# Fitting a nanobody to a helical face of a DUF4286 protein

A surface that mixes oily and polar side chains poses two problems at once: a binder must shield the hydrocarbon from water, yet leave no buried polar group without a partner. The DUF4286 domain-containing protein from Flavobacteriales presents such a surface, with leucine, valine and aromatic rings lying among threonines, amides and lysines on helices and adjoining loops. All structures and binding changes here are computed, not measured in a laboratory.

Target sequence: MIYYNVTINIDQTVEQTWLSWMQNKHIAEVLATGLFQQARMVKIKTDQADGSTSYAVQYTADSMDDLDQYYREHAPRLREEGLQLFGDKMLAFRTELEHISDHYPQK

Starting nanobody: QVQLVESGGGLVRTGGSLRLSCAASGSVSGDYIAKWYRQAPGLQREWIATILDDGYANYASSVEGRFTGSRENEETVYLYLNNLEPEDTAVYYCEVWFLAEGKDYWGQGTQVTVSS

Backbone model:
């Protein structure tokens, strides 16, 4: 299990439009590739001095092979969408995470 | 049913100007993202401008400084084409994505021809 984690820092002047676009269009387009099982979007609650806000979207892939296929066949187009809309007001950082374990409270 | 109609294309001399418009017909409400594209004969469709619902605009480097996008009312998006060159000859398209509906609409295009 691999998590493709995209951390986005978004300028406050475009934040609400970007949120709507992410939730109503872009995440669905990424999932429509068939290479991810699900996506989770979260807000990073740390305040930024410049008034920007950070979010993370974590896409779950079965394997690195599926993620590598996403990079080859889909990522350039899908990344270009955000660049065309938001330019330098959106900064993205990408990390690949391998699942190790989940832990739950004891009964 | 929403339909987008581009207009304002035509024949113009090098150095001339045109104003393209993209208007929605039908019952659509809410904020939207508008994009302008162009396609010259034998080439792939090229993105040239985006206008967000708050008025922020972003441009391809090939047109930055010469083209200006604007929203003058809720129903119409404009693209001002200045200092036109023969290389700007293309069919120009608008795409509109309505935030609340989550749905894309495309126009049928308007021809711009720049003569030397």
């Amino acid at each position: 299990m691999i998590y493709y984690n995209v951390t986005i820092n978004i300028d406050q002047t475009v934040e609400q439009t970007w949120l709507s676009w992410m939730q109503n269009k872009h995440i669905a387009e990424v999932l429509a590739t068939g290479l991810f099982q699900q996506a989770r979007m979260v807000k990073i609650k740390t305040d930024q001095a410049d008034g920007s806000t950070s979010y993370a979207v974590q896409y779950t892939a079965d394997s690195m092979d599926d993620l590598d296929q996403y990079y080859r066949e889909h990522a350039p187009r899908l990344r270009e969408e955000g660049l065309q809309l938001f330019g330098d007001k959106m900064l993205a950082f990408r990390t690949e995470l391998e699942h190790i374990s989940d832990h739950y409270p004891q009964k | 049913q929403v339909q987008l109609v581009e207009s304002g294309g035509g024949l113009v001399r090098t150095g001339g100007s045109l104003r393209l418009s993209c208007a929605a017909s039908g019952s659509v409400s809410g904020d939207y993202i508008a994009k302008w594209y162009r396609q010259a004969p034998g080439l792939q469709r090229e993105w040239i401008a985006t206008i967000l619902d708050d008025g922020y605009a972003n441009y391809a480097s090939s047109v930055e400084g010469r083209f200006t996008g604007s929203r003058e009312n809720e129903e119409t998006v404009y693209l001002y084409l200045n200092n036109l060159e023969p290389e700007d000859t293309a069919v120009y398209y608008c795409e509109v994505w309505f935030l609340a509906e989550g749905k894309d609409y495309w126009g049928q295009g308007t021809q711009v021809t720049v003569s030397s």

Numbering runs sequentially along each chain and follows no antibody convention. At the start, the nanobody's CDR1 and CDR2 loops, with framework residue W47, cover target V14, T17 and much of the stretch from L83 to K89. CDR3 meets the target helix bearing S20, W21, N24 and K25. Each trial alters the current lead, initially this starting design, and its substitutions are kept only if predicted binding improves.

## Trial 1: L52->Q and W97->F

Combining L52->Q with W97->F gives a far poorer predicted binder. In the current lead, CDR2's L52 rests against target V14, T17 and F86, while CDR3's W97 covers target W21, N24 and K25. The variant cannot be placed reliably. A polar amide may suit leucine's oily niche badly, but this trial does not separate the substitutions.

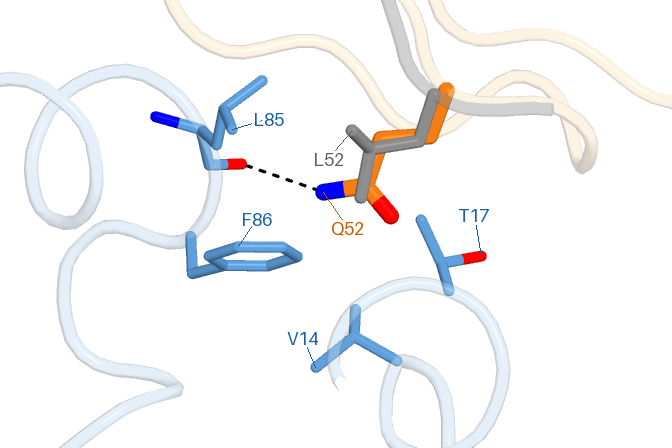
L52->Q beside target V14, T17, L85 and F86, with the old side chain gray, the new one orange and target residues blue. Throughout, dashed lines are the polar contacts of just the one model drawn; only those that persist from model to model count as bonds in the text.

## Trial 2: Y56->W

Y56->W alone is expected to hurt. The CDR2 tyrosine lies against target V14, F86 and K89, and no dependable arrangement emerges with tryptophan. The larger ring may be hard to accommodate in the loop as it stands.

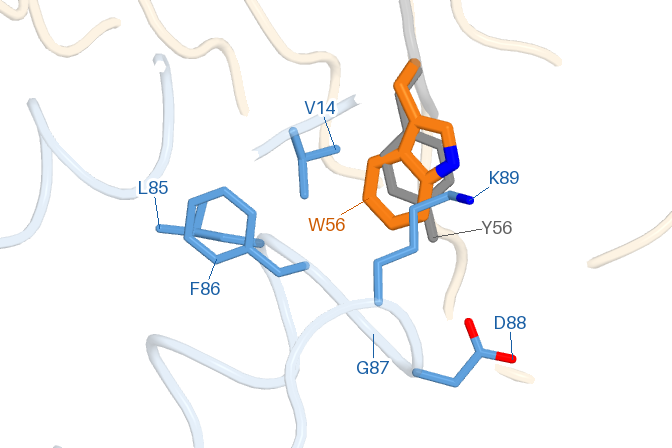
Y56->W with target V14 and the stretch from L85 to K89.

## Trial 3: W97->F and G102->A

With W97->F and G102->A in CDR3, predicted binding is stronger, and both enter the current lead. The smaller ring keeps target K25 but releases W21 and N24. The new methyl of binder A102 reaches target N24, and binder L99 gains target W21. The loop appears to share out the surface that tryptophan covered.

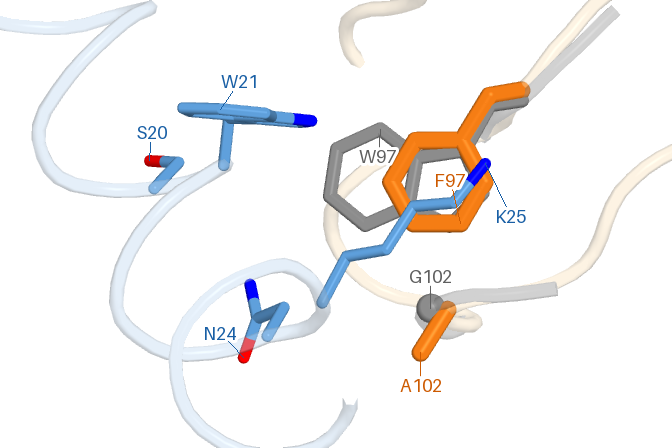
W97->F and G102->A with target S20, W21, N24 and K25.

## Trial 4: L52->P and Y56->D

L52->P and Y56->D together weaken predicted binding greatly, leaving the complex uncertain. Both original residues touch target V14 and F86, and the tyrosine also hydrogen-bonds to the F86 backbone. Proline may distort CDR2, while aspartate would bring charge to a nonpolar patch.

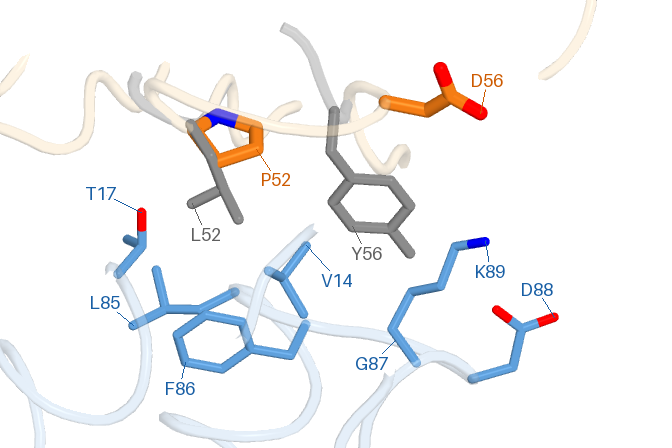
L52->P and Y56->D, overlaid on the earlier design's pose, near target V14, T17, F86 and K89.

## Trial 5: I33->F and Y56->A

The pair I33->F and Y56->A is expected to hurt badly. CDR1's I33 nestles among target T17, W21 and L85, where a phenyl ring may be too bulky, and alanine lacks tyrosine's reach toward target F86. Without a reliable model of the variant, both explanations are tentative.

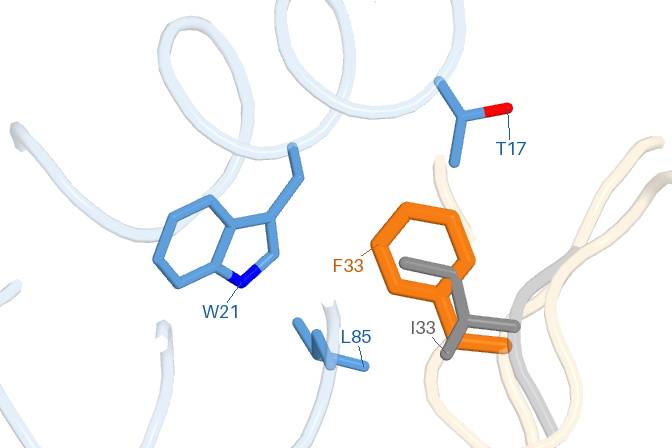
I33->F among target T17, W21 and L85.

## Trial 6: Y56->T and L99->V

Predicted binding is much weaker after Y56->T and L99->V. In the current lead, CDR3's L99 touches target S20 and W21, and its backbone hydrogen-bonds to target N24. Both replacements are shorter and beta-branched, so they may fall short of the target, although their placement is unresolved.

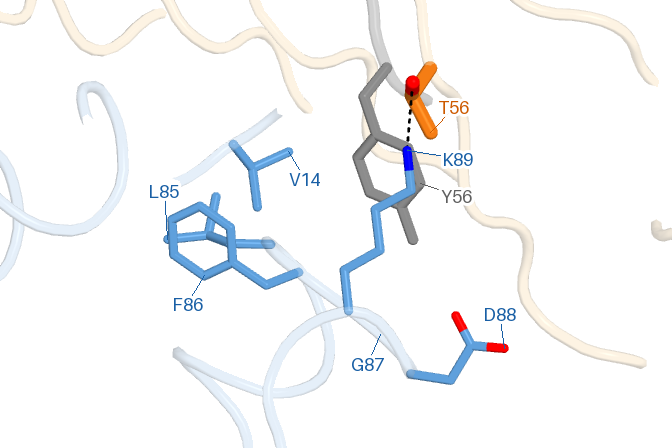
Y56->T near target V14, F86 and K89.

## Trial 7: D54->N and Y56->M

D54->N with Y56->M yields a better predicted binder, which becomes the current lead. Where aspartate only grazed target T13 and V14, the neutral amide hydrogen-bonds to the T13 backbone. Flexible methionine retains target V14 and K89 but gives up F86. Nearby, binder N58 moves its hydrogen bonding from the backbone of target L83 and Q84 to that of L85, and binder L52 leaves target T17, suggesting that CDR2 resettles.

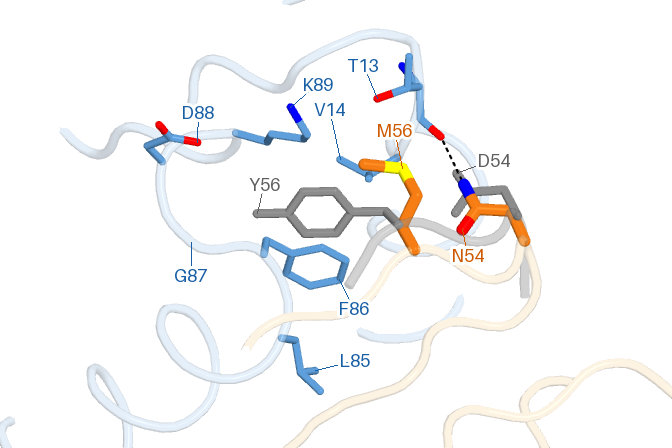
D54->N and Y56->M with target T13, V14, F86 and K89.

## Trial 8: D104->W

D104->W produces a much poorer predicted binder. It removes CDR3's salt bridge to target K25, and no trustworthy binding geometry remains. The lost charge, the added bulk or both may be responsible.

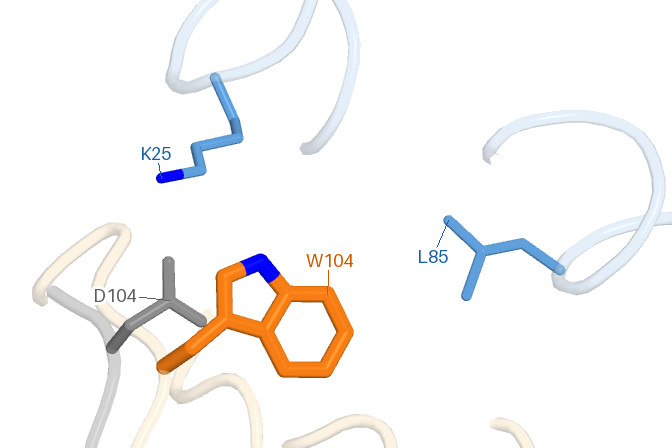
D104->W near target K25 and L85.

## Trial 9: M56->T and N58->S

M56->T and N58->S sharply weaken predicted binding. Threonine loses target V14 and only brushes K89, while serine hydrogen-bonds to the backbone of target Q84 instead of L85. The shorter CDR2 side chains probably cover this edge of the site less well.

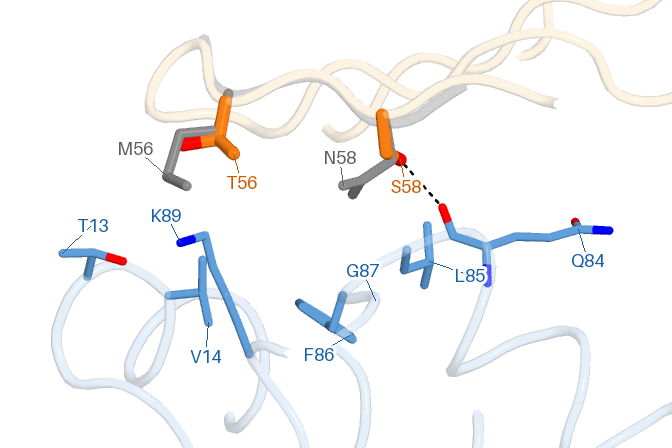
M56->T and N58->S with target V14, Q84, L85 and K89.

## Trial 10: F97->T and D104->G

Together, F97->T and D104->G are expected to hurt severely. Threonine still touches target K25, but the lysine loses its salt bridges to binder D104 and E95. Binder I33 and L99 also part from target W21, so the damage seems to involve both charge pairing and nonpolar burial.

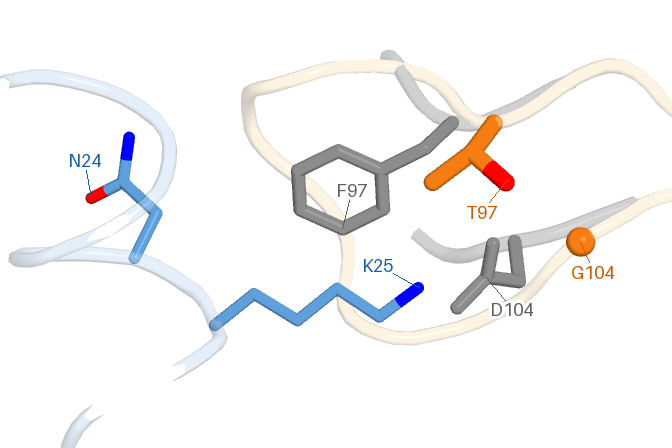
F97->T and D104->G beside target N24 and K25.

## Trial 11: N54->Y and N58->I

The variant carrying N54->Y and N58->I is a far poorer predicted binder, with no settled position on the target. The asparagines hydrogen-bond to the target backbone at T13 and L85, respectively. Isoleucine's side chain cannot do this, and tyrosine's hydroxyl probably extends too far.

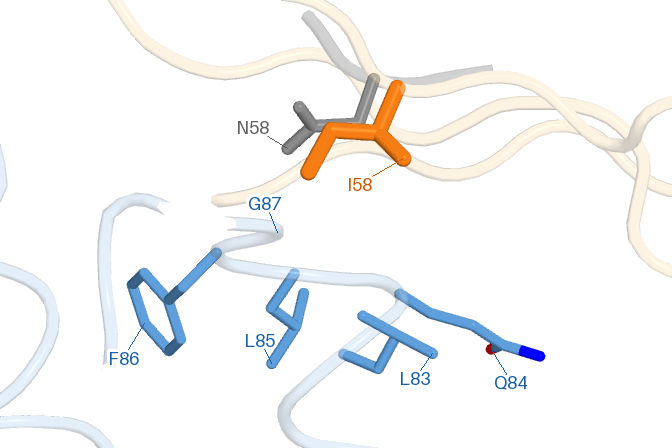
N58->I along target L83 to G87.

## Trial 12: D53->P and K103->E

D53->P and K103->E are expected to help, and both are kept. Proline stays against target T17 without aspartate's hydrogen bond, while CDR3 position 103 makes no lasting contact before or after. The contacts do not explain the gain; a stiffer CDR2 or altered electrostatics might.

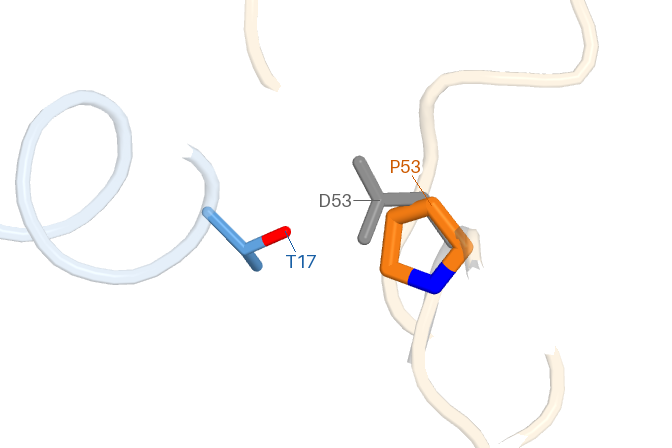
D53->P beside target T17.

## Trial 13: K35->F and T50->L

Predicted binding is weaker with K35->F in CDR1 and T50->L in CDR2. Both positions still touch target L85, but their hydrogen bonds to target Q84 vanish. Binder I33 also loses target W21, and binder L52 loses target V14. Extra hydrocarbon apparently cannot repay these losses.

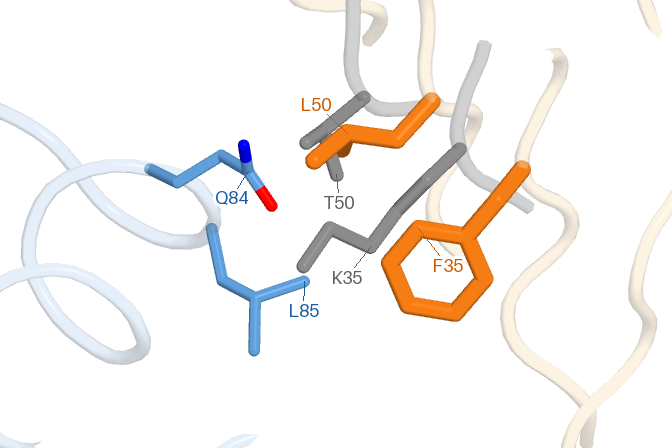
K35->F and T50->L with target Q84 and L85.

## Trial 14: F97->V and D104->N

F97->V plus D104->N makes a poorer predicted binder. Valine remains against target K25, but neutral asparagine forms no salt bridge. Binder I33 and A102 slip away from target W21 and N24, respectively, suggesting a looser fit along the helix.

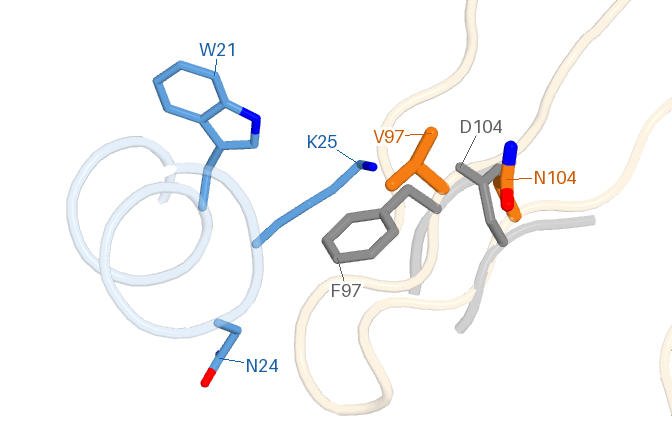
F97->V and D104->N with target W21, N24 and K25.

## Trial 15: L52->M and A102->V

After L52->M and A102->V, predicted binding is far weaker and the docking is uncertain. The original leucine meets target V14 and F86, and the alanine meets target N24. Both replacements remain nonpolar, which points to size or shape as the likely problem.

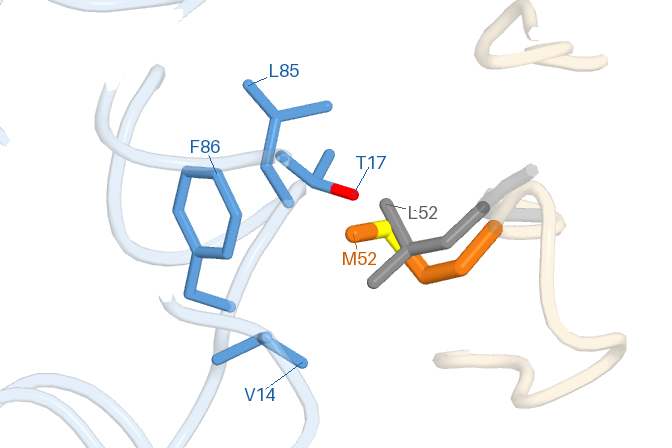
L52->M near target V14, T17, L85 and F86.

## Trial 16: M56->W

M56->W strengthens predicted binding and joins the current lead. The indole trades target V14 for F86 and keeps K89, offering a broad face to ring and lysine chain alike. Binder N58 returns from the backbone of target L85 to that of L83 and Q84. Tryptophan fares worse in trial 2, but there it replaces tyrosine in a different background; the remodelled CDR2 may now accommodate it.

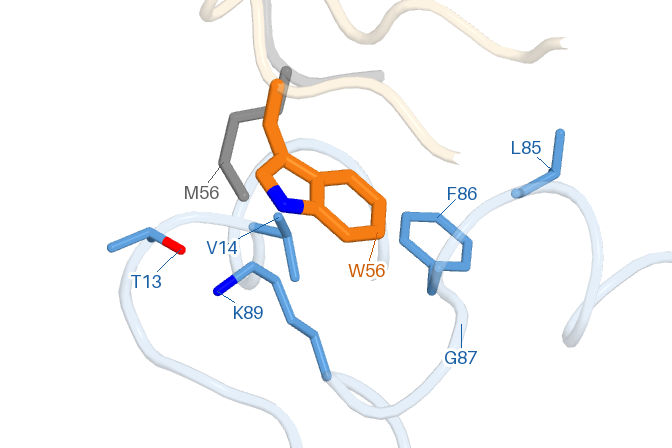
M56->W with target V14, F86 and K89.

## Trial 17: A100->D and D104->T

A100->D and D104->T leave predicted binding about the same and are not kept. CDR3 position 100 skims target N24 either way. Threonine gives up the salt bridge to target K25, while binder F97 gains target W21. The bridge thus seems dispensable here, perhaps because other changes compensate.

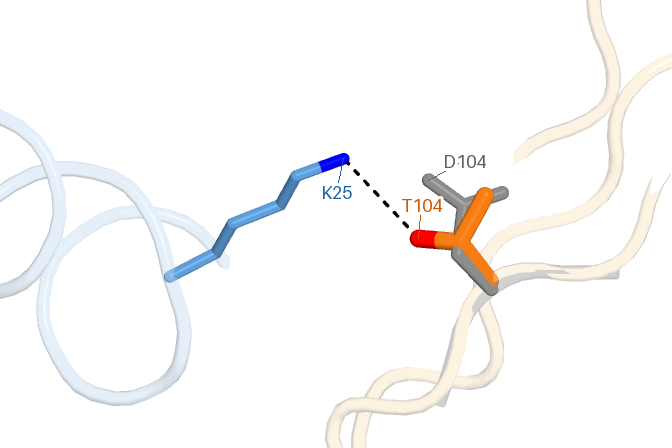
D104->T beside target K25.

## Trial 18: A34->T and A57->T

A34->T in CDR1 and A57->T in CDR2 make little difference to predicted binding, so the current lead stands. Neither position engages the target steadily as alanine or threonine, which fits the neutral outcome.

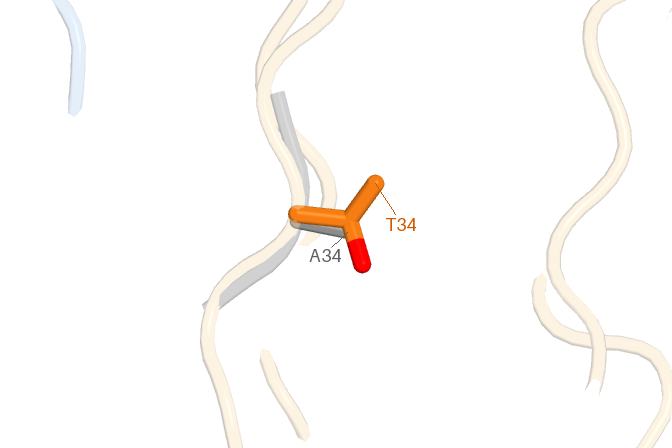
A34->T, with no target residue near enough to be drawn.

## What this target asks of a binder

The best design comes from trial 16 and is a far better predicted binder than the start, with a confidently modelled interface. Its net substitutions are D53->P, D54->N, Y56->W, W97->F, G102->A and K103->E.

Final nanobody: QVQLVESGGGLVRTGGSLRLSCAASGSVSGDYIAKWYRQAPGLQREWIATILPNGWANYASSVEGRFTGSRENEETVYLYLNNLEPEDTAVYYCEVFFLAEAEDYWGQGTQVTVSS

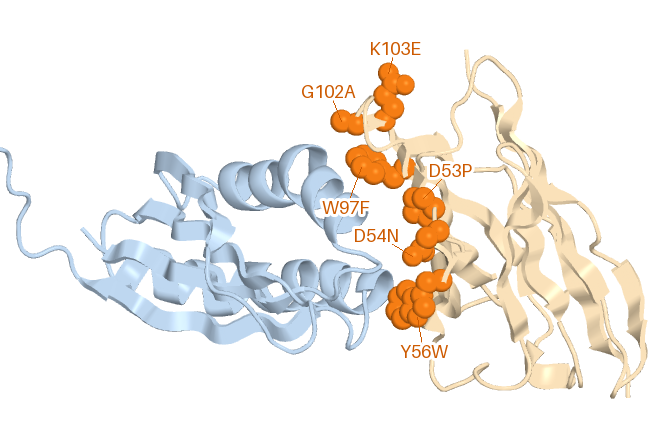
The final complex, with the target pale blue, the binder pale orange and side chains that differ from the start as orange spheres.

The predictions favor a closely fitted nonpolar centre: binder I33 against target T17, W21 and L85, binder L52 against target V14 and F86, and binder P53 against target T17. Position 56 does best with a long or aromatic side chain reaching target K89, though the choice seems to depend on its neighbours.

Around this centre they favor hydrogen-bonding side chains. Binder K35, T50 and N58 engage target Q84 and the adjoining backbone, with binder W47 lying alongside, and binder N54 reaches the backbone of target T13. In CDR3, the nonpolar F97, L99 and small A102 cover the target helix from S20 to K25. Binder D104 pairs with that lysine, although it is not always needed.

The changes to avoid, mostly inferred from paired substitutions, are replacing L52, putting a short side chain at 56, reducing 97 to a small branched residue, adding bulk at 104, and exchanging the hydrogen-bonding rim for hydrophobic groups.